Researcher: What is the starting design, and how does it sit?

The target is a Maf-like protein from a Chloroflexota bacterium: MVITICMSMSLRHRLPEICGILEQAGHEVLTPVDTREFDYEGANDRQRADLKRDKDLIRTHYEKIKVSDAILVLNEDLPGKPRYIGGNSFLEMGFAHILDIPIYLMQDLPESPYRSEMLAMDPIVINGELSRIPAEIQTAVG

The binder is a nanobody, numbered sequentially along its chain: QVQLVESGGGLVQVGGSLRLSCVVSGSDFSKHRVGWYRQAPGKRREMVADIARLDITNYAGSVKGRFTISRDNAKKTSYLQMNNVKPEDTGVYYCRLLTRVIYWGQGTQVTVSS

Backbone model:
Amino acid sequence: MVITICMSMSLRHRLPEICGILEQAGHEVLTPVDTREFDYEGANDRQRADLKRDKDLIRTHYEKIKVSDAILVLNEDLPGKPRYIGGNSFLEMGFAHILDIPIYLMQDLPESPYRSEMLAMDPIVINGELSRIPAEIQTAVG
Amino acid sequence: QVQLVESGGGLVQVGGSLRLSCVVSGSDFSKHRVGWYRQAPGKRREMVADIARLDITNYAGSVKGRFTISRDNAKKTSYLQMNNVKPEDTGVYYCRLLTRVIYWGQGTQVTVSS
């Protein structure tokens, strides 16, 4: 399957392992735009918005999701933010839902002002088990 | 048990038209993304068109403006209207249903002749 990863860039160190496991299972993995030179922790909201506009990140992520068979939201713990789903990942869940593309969550939904919206998108919680993301099933030749 | 049955394939002359149908059974068709893929001999299977339940469509660049995907939820059927066909449109056309897993039909042959 083609799988788009949705995540906080604070978790970028997790990508080599997760992509490796998914690729060994026969999946093609689409990752977030690489912004390694950008200081997310030092940036204010204006600077983050300028990056997103200048790199066209919202549209780029939408186009990746549009060609995907599933998304995987890496909602792992950050300091003070258990099972974190940020605004970018929440937006991308909305894109997947509207496009009728399955949403996988690495962990259970966090506390959020938008928890009811995320529940209504009917996400699939995998509890860290990447093998729960199925390969393909083909209908038998008749 | 999910089944996808394509029909409407065959021989068509360059510049002609053909309509493919895919009837889906054994699933809640109206809630799922359905699409058409094609494979020429010796090539990878490629997306042609797909449609989400809010009629949000996606087309391969090579078919945009010539092909139209549609769905009829009451008949659990997806249609691919192929107009102004070209030789490169020759291949086996597969219906695909995207649920938590991917289901493929058996395919229907389309052959474009001059």

Modeller: All structures and binding effects here are inferred by computation, not observed. The binder's CDR1 and CDR2 meet the target's helical residues Lys66, Ile98 and Leu99, along with loop residues Asp100 and Ile101. CDR3 lies against the target's Met1, Asp69, Pro102 and Ile124, and framework Trp104 touches the target's Gln138.

Researcher: What happens with R53D in CDR2, plus R96Y and R100G in CDR3?

Modeller: That variant is predicted to bind far worse, and has no reliable pose. The binder's Arg53 and Arg96 originally form salt bridges with the target's Asp100 and Asp69, while Arg100 rests on Ile124. Losing both charge pairs and facing Asp100 with another acid are plausible causes, though the swaps cannot be separated.

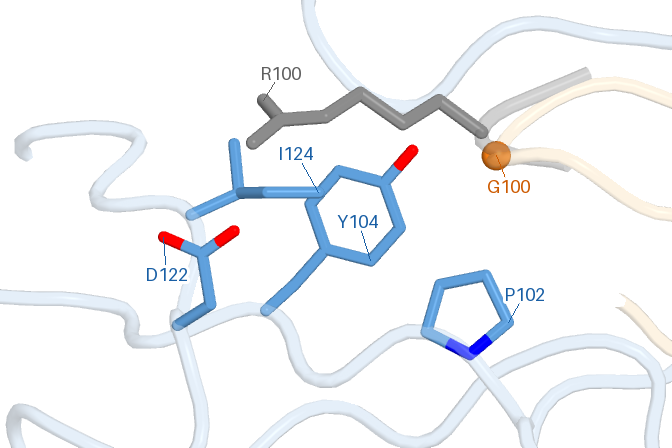
R100G, overlaid on the earlier pose near the target's Pro102 and Ile124, with the old side chain gray, the new orange and target residues blue. In every panel, a dashed line is a polar contact in that particular model; the description keeps to bonds found in a majority of the models.

Researcher: And R33E in CDR1 with T99W in CDR3?

Modeller: It ranks far worse, with no dependable placement. The binder's Arg33 hydrogen-bonds to the backbone of the target's Lys66 and Leu99 and packs against Ile101. Glutamate cannot donate to backbone carbonyls, which may explain the loss. Thr99 only grazes the target's Pro102, so tryptophan's effect is unclear.

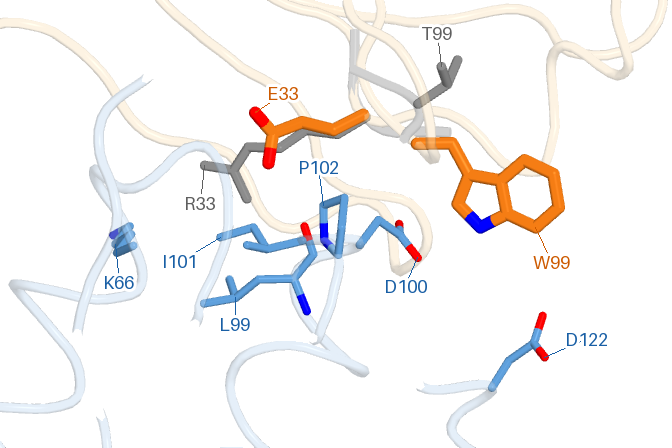
R33E and T99W, overlaid on the earlier pose near the target's Lys66, Leu99 and Pro102.

Researcher: What about R33K, with T57L in CDR2 and Y103R in CDR3?

Modeller: The combination is computed to be strongly unfavorable, and its pose is uncertain. Thr57 hardly reaches the target's Lys66, and Tyr103 has no lasting contact. That makes position 33 the suspect: lysine keeps the charge but lacks arginine's broad hydrogen-bonding head.

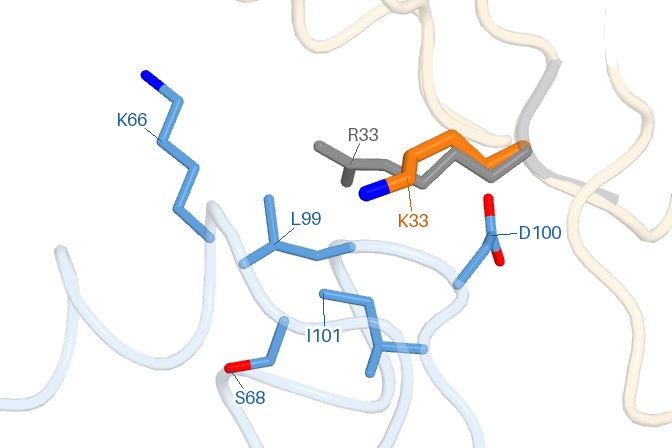
R33K, overlaid on the earlier pose near the target's Lys66, Leu99 and Ile101.

Researcher: How do N58L in CDR2 and Y103F fare?

Modeller: This variant is predicted to bind better and becomes the incumbent. Leu58 packs against the target's Lys66, as asparagine does, and may suit the hydrocarbon part of that lysine better. Phe103, like tyrosine, makes no persistent contact, so the contacts do not reveal which swap helps.

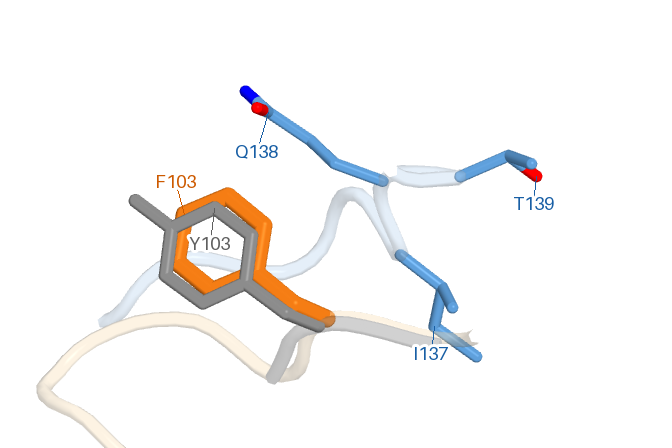
Y103F beside the target's Ile137, Gln138 and Thr139.

Researcher: What follows from L58W, with R100L and I102N in CDR3?

Modeller: It ranks far worse than the incumbent. Trp58 adds a hydrogen bond to the target's Lys66 backbone and touches Leu99. Leu100 reaches Pro102 as well as Ile124, and Asn102 trades packing on Met1 and Asp69 for a hydrogen bond to Asp69. Framework Arg44 also pairs with the target's Glu28.

However, the binder's Arg33 loses its bond to Leu99, and its Leu98 leaves the target's Ile101. The new contacts may come at the expense of the central fit.

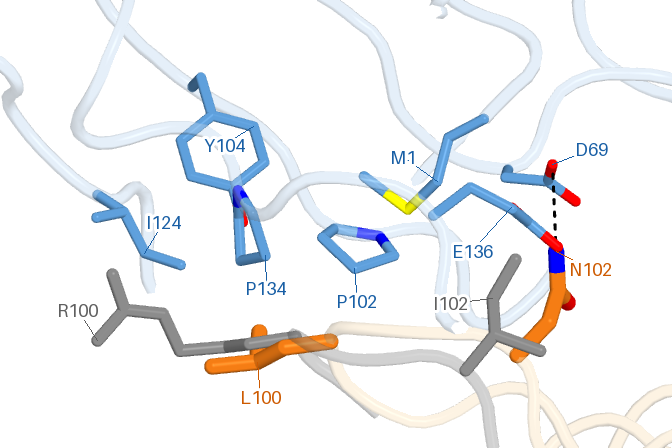
R100L and I102N near the target's Met1, Asp69, Pro102 and Ile124.

Researcher: Suppose the swaps are R33M and R96Y?

Modeller: Predicted binding is much worse, and no clear pose emerges. Methionine offers length for packing but cannot replace Arg33's hydrogen bonds to the target backbone. Tyrosine lacks the charge Arg96 presents to the target's Asp69. Either loss could be responsible.

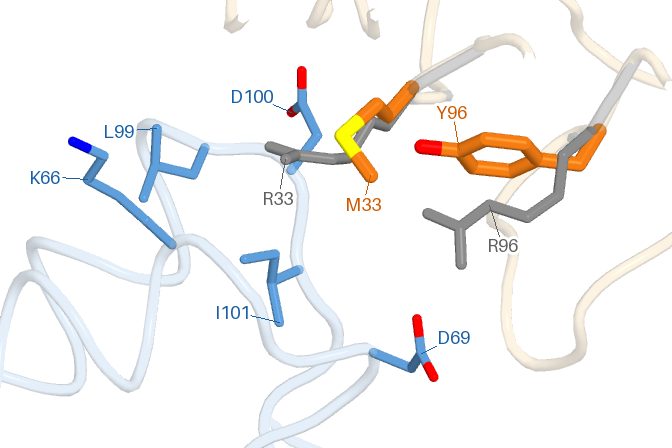
R33M and R96Y, overlaid on the earlier pose near the target's Lys66, Asp69 and Leu99.

Researcher: And R33H together with L58I?

Modeller: That pair also ranks far worse, without a trustworthy pose. Isoleucine preserves the nonpolar character that Leu58 offers the target's Lys66. Histidine is the more drastic change, probably too short to span the target's Lys66 and Leu99 backbones as Arg33 does.

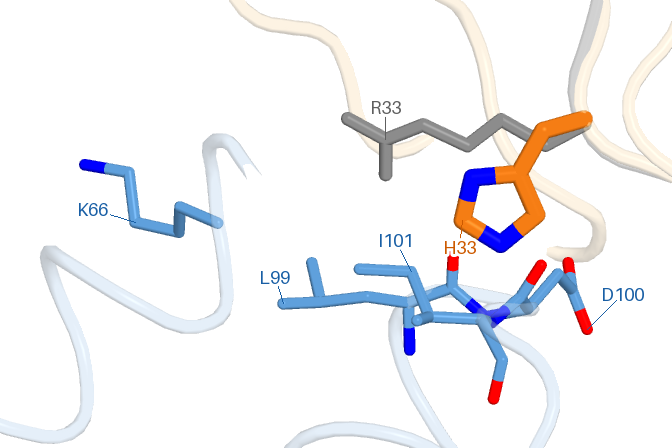
R33H, overlaid on the earlier pose near the target's Lys66, Leu99 and Asp100.

Researcher: What does L54I in CDR2 do alongside R100L?

Modeller: The variant is computed to be unfavorable. Ile54 keeps leucine's contact with the target's Ile98, and Leu100 adds Pro102 to the existing contact with Ile124. These contacts leave the decline unexplained.

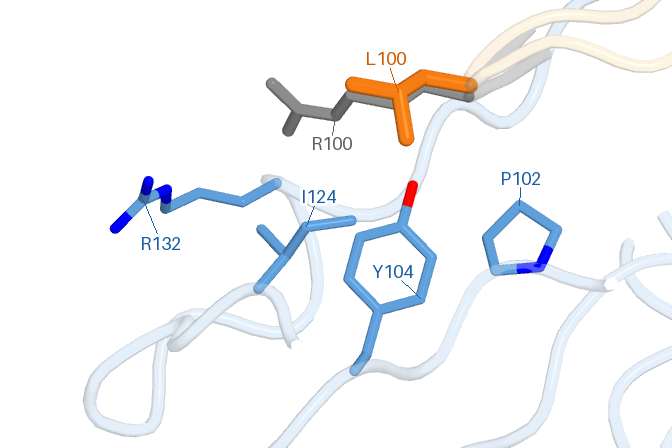
R100L near the target's Pro102, Tyr104 and Ile124.

Researcher: How about R96K, V101F and I102V, all in CDR3?

Modeller: Together they are predicted to bind better, giving a new incumbent. Lys96 preserves the salt bridge to the target's Asp69. Phe101 extends valine's packing on Pro134 to Ile137. Val102 retains Met1 and Asp69, adds Glu136, and forms a backbone-to-backbone hydrogen bond with Ile137. The binder's Arg44 pairs with Glu28 too.

CDR3 seems to settle closer against the target's C-terminal loop, though no single swap can take the credit.

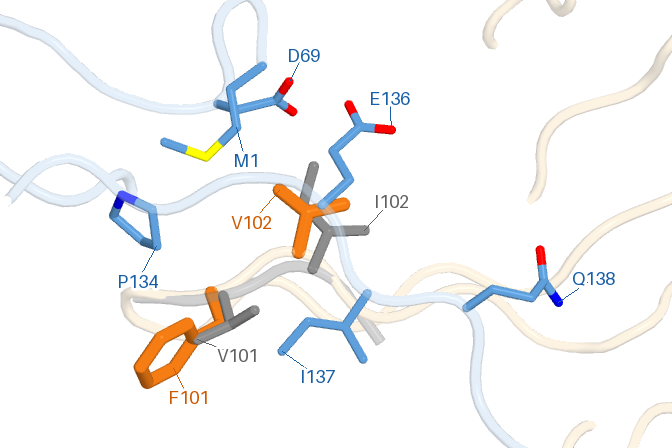
I102V and V101F near the target's Met1, Pro134, Glu136 and Ile137.

Researcher: What comes of R33N with I56F in CDR2?

Modeller: It ranks far worse and cannot be placed with confidence. In the incumbent, Arg33 bonds to the target's Leu99 backbone and Ile56 lies against Ile98. Asparagine can donate hydrogen bonds but probably lacks the reach, and phenylalanine may crowd the helix.

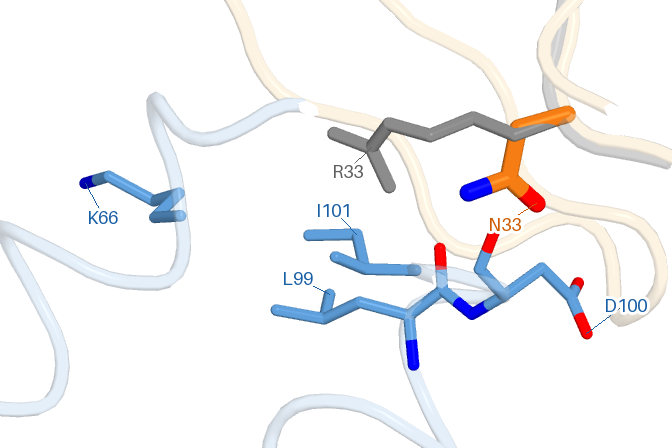
R33N, overlaid on the earlier pose near the target's Lys66, Leu99 and Ile101.

Researcher: And A52S in CDR2, with F101A and V102F?

Modeller: This set is computed to be highly unfavorable, leaving the pose unresolved. Serine adds a polar group where Ala52 fits against the target's Leu99 and Asp100. Alanine removes the ring lying on Pro134 and Ile137, while a bulky Phe102 could disrupt valine's backbone pairing with Ile137. Any of these might contribute.

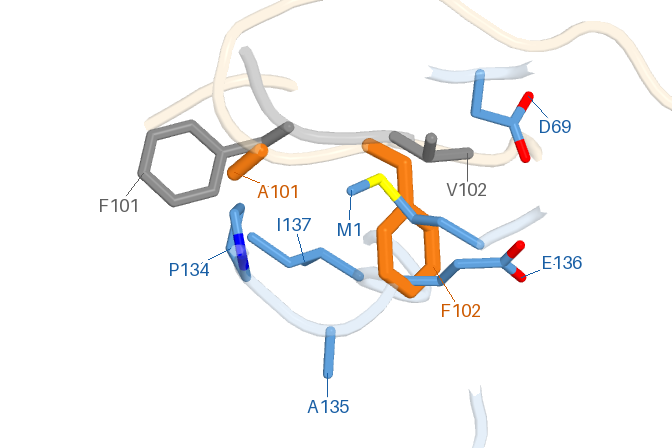
V102F and F101A, overlaid on the earlier pose near the target's Met1, Pro134 and Ile137.

Researcher: What about L58I with F101T?

Modeller: This variant ranks better and takes over as incumbent. Ile58 maintains the packing on the target's Lys66. Thr101 keeps Pro134 and Ile137, adds Met1, and hydrogen-bonds to the backbone of Pro134 and Ala135. Having both a methyl and a hydroxyl plausibly suits a nonpolar patch bordered by exposed backbone, although the swaps are not assessed separately.

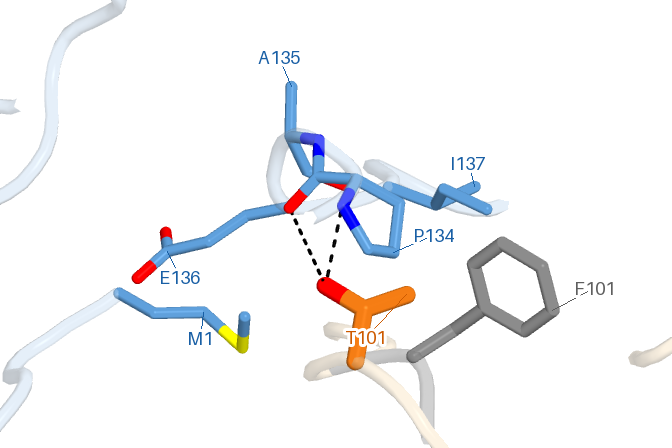
F101T beside the target's Met1, Pro134, Ala135 and Ile137.

Researcher: How does I56R do with T101S?

Modeller: It is predicted to bind far worse, with no settled pose. Arginine puts a long, charged chain where Ile56 meets the target's nonpolar Ile98. Serine keeps Thr101's hydroxyl but drops its methyl, which may weaken packing around the target's Met1, Pro134 and Ile137.

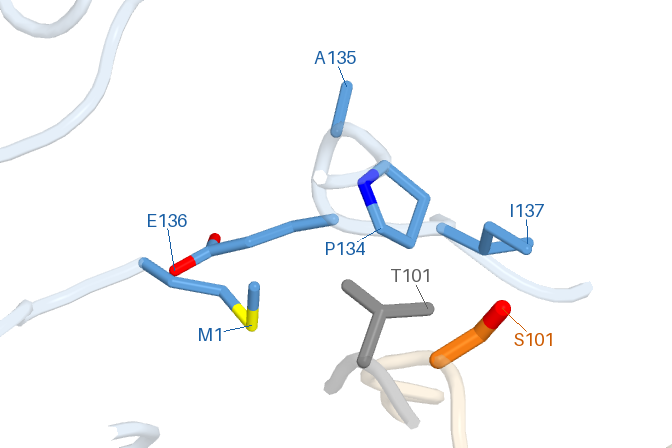
T101S, overlaid on the earlier pose near the target's Met1, Pro134 and Ala135.

Researcher: And I56T with R100F?

Modeller: The ranking is about the same, so the incumbent stays. Thr56 loses steady contact with the target's Ile98. Phe100 keeps arginine's backbone hydrogen bond to the target's Tyr104 but shifts its packing from Ile124 to Pro134. The binder's Arg33 lets go of Lys66 and Ile101, and Arg44 of Glu28. Why these losses cost so little is unclear.

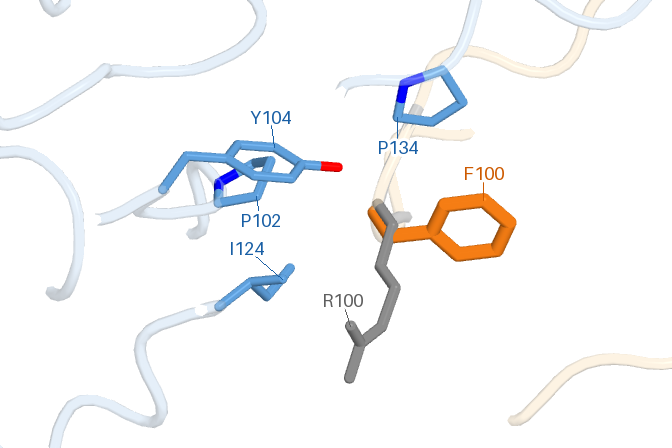
R100F near the target's Tyr104, Ile124 and Pro134.

Researcher: What happens with I58D, T101P and V102I?

Modeller: They are computed to be very unfavorable, and the placement is unreliable. Aspartate might attract the target's Lys66 but gives up Ile58's nonpolar surface. Proline removes Thr101's hydroxyl and constrains the backbone just before Val102 pairs with the target's Ile137. Isoleucine at 102 looks the mildest change.

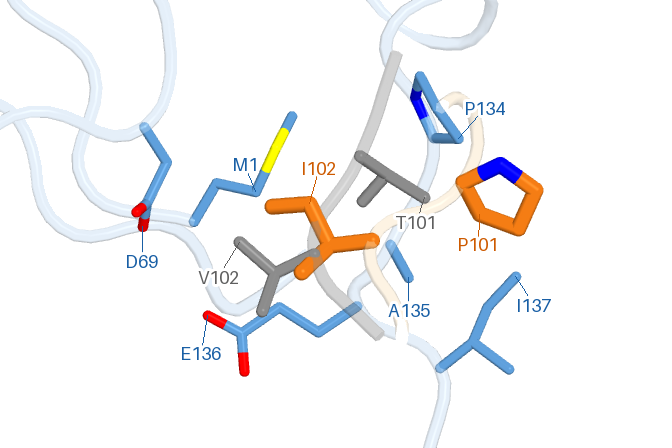
V102I and T101P, overlaid on the earlier pose near the target's Pro134, Ala135 and Ile137.

Researcher: And L98F in CDR3 with R100F?

Modeller: Predicted binding is far worse, with no convincing pose. The binder's Leu98 nestles among the target's Asp69, Ile101 and Pro102, while Arg100 meets Tyr104 and Ile124. Since R100F is tolerated alongside I56T, the likelier problem is a rigid ring crowding Leu98's site.

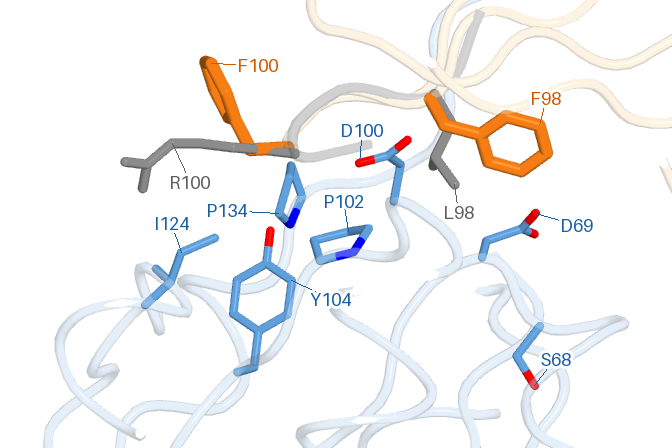
R100F and L98F, overlaid on the earlier pose near the target's Asp69, Pro102 and Ile124.

Researcher: What about R100N with V102I?

Modeller: It ranks about level with the incumbent, which remains. Asn100 loses the packing on the target's Ile124 but keeps the bond to Tyr104, which uses the binder's backbone and so needs no particular side chain. Ile102 reproduces valine's contacts with the target's Met1, Asp69, Glu136 and Ile137.

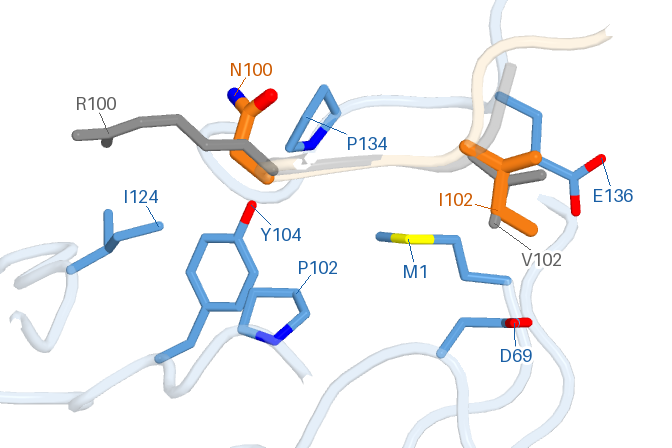
V102I and R100N near the target's Met1, Asp69, Tyr104 and Glu136.

Researcher: Which design is best overall?

Modeller: The incumbent reached through L58I and F101T. It carries N58I, R96K, V101T, I102V and Y103F relative to the start, and is predicted to bind far better, with a confident interface.

Its sequence is: QVQLVESGGGLVQVGGSLRLSCVVSGSDFSKHRVGWYRQAPGKRREMVADIARLDITIYAGSVKGRFTISRDNAKKTSYLQMNNVKPEDTGVYYCKLLTRTVFWGQGTQVTVSS

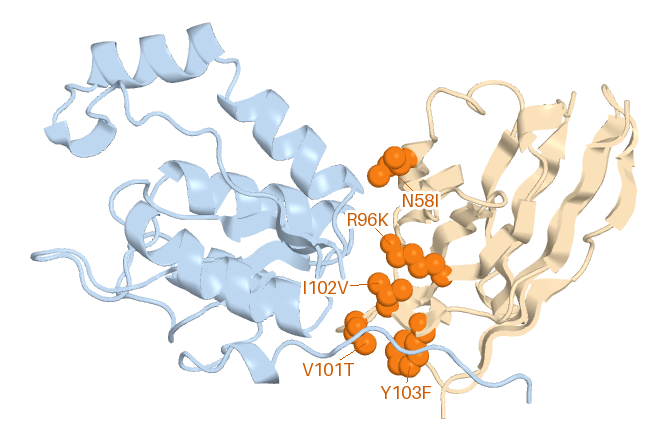
The final complex, with the target pale blue, the binder pale orange and side chains differing from the start as orange spheres.

Researcher: What does this target want from a binder?

Modeller: The predictions favor Arg33 reaching the target's backbone at Lys66 and Leu99; every variant replacing it ranks far worse, although each has other swaps too. They also favor positive charges facing the target's acids: Arg53 at Asp100, and lysine or arginine at 96 for Asp69.

For packing, they favor a small Ala52, Leu98 against the target's Ile101 and Pro102, and an aliphatic residue at 58 on Lys66. Thr101 combines packing with hydrogen bonds, and valine or isoleucine fits at 102. Beyond these, the binder's Phe103 to Gln106 follow the target's C-terminal loop, with much of the hydrogen bonding made through backbone. Position 100 is more permissive, though both variants with leucine there rank worse.

The predictions argue against removing those charges, adding bulky rings at 58, 98 or 102, or putting proline at 101, with the caution that these swaps all come in combinations.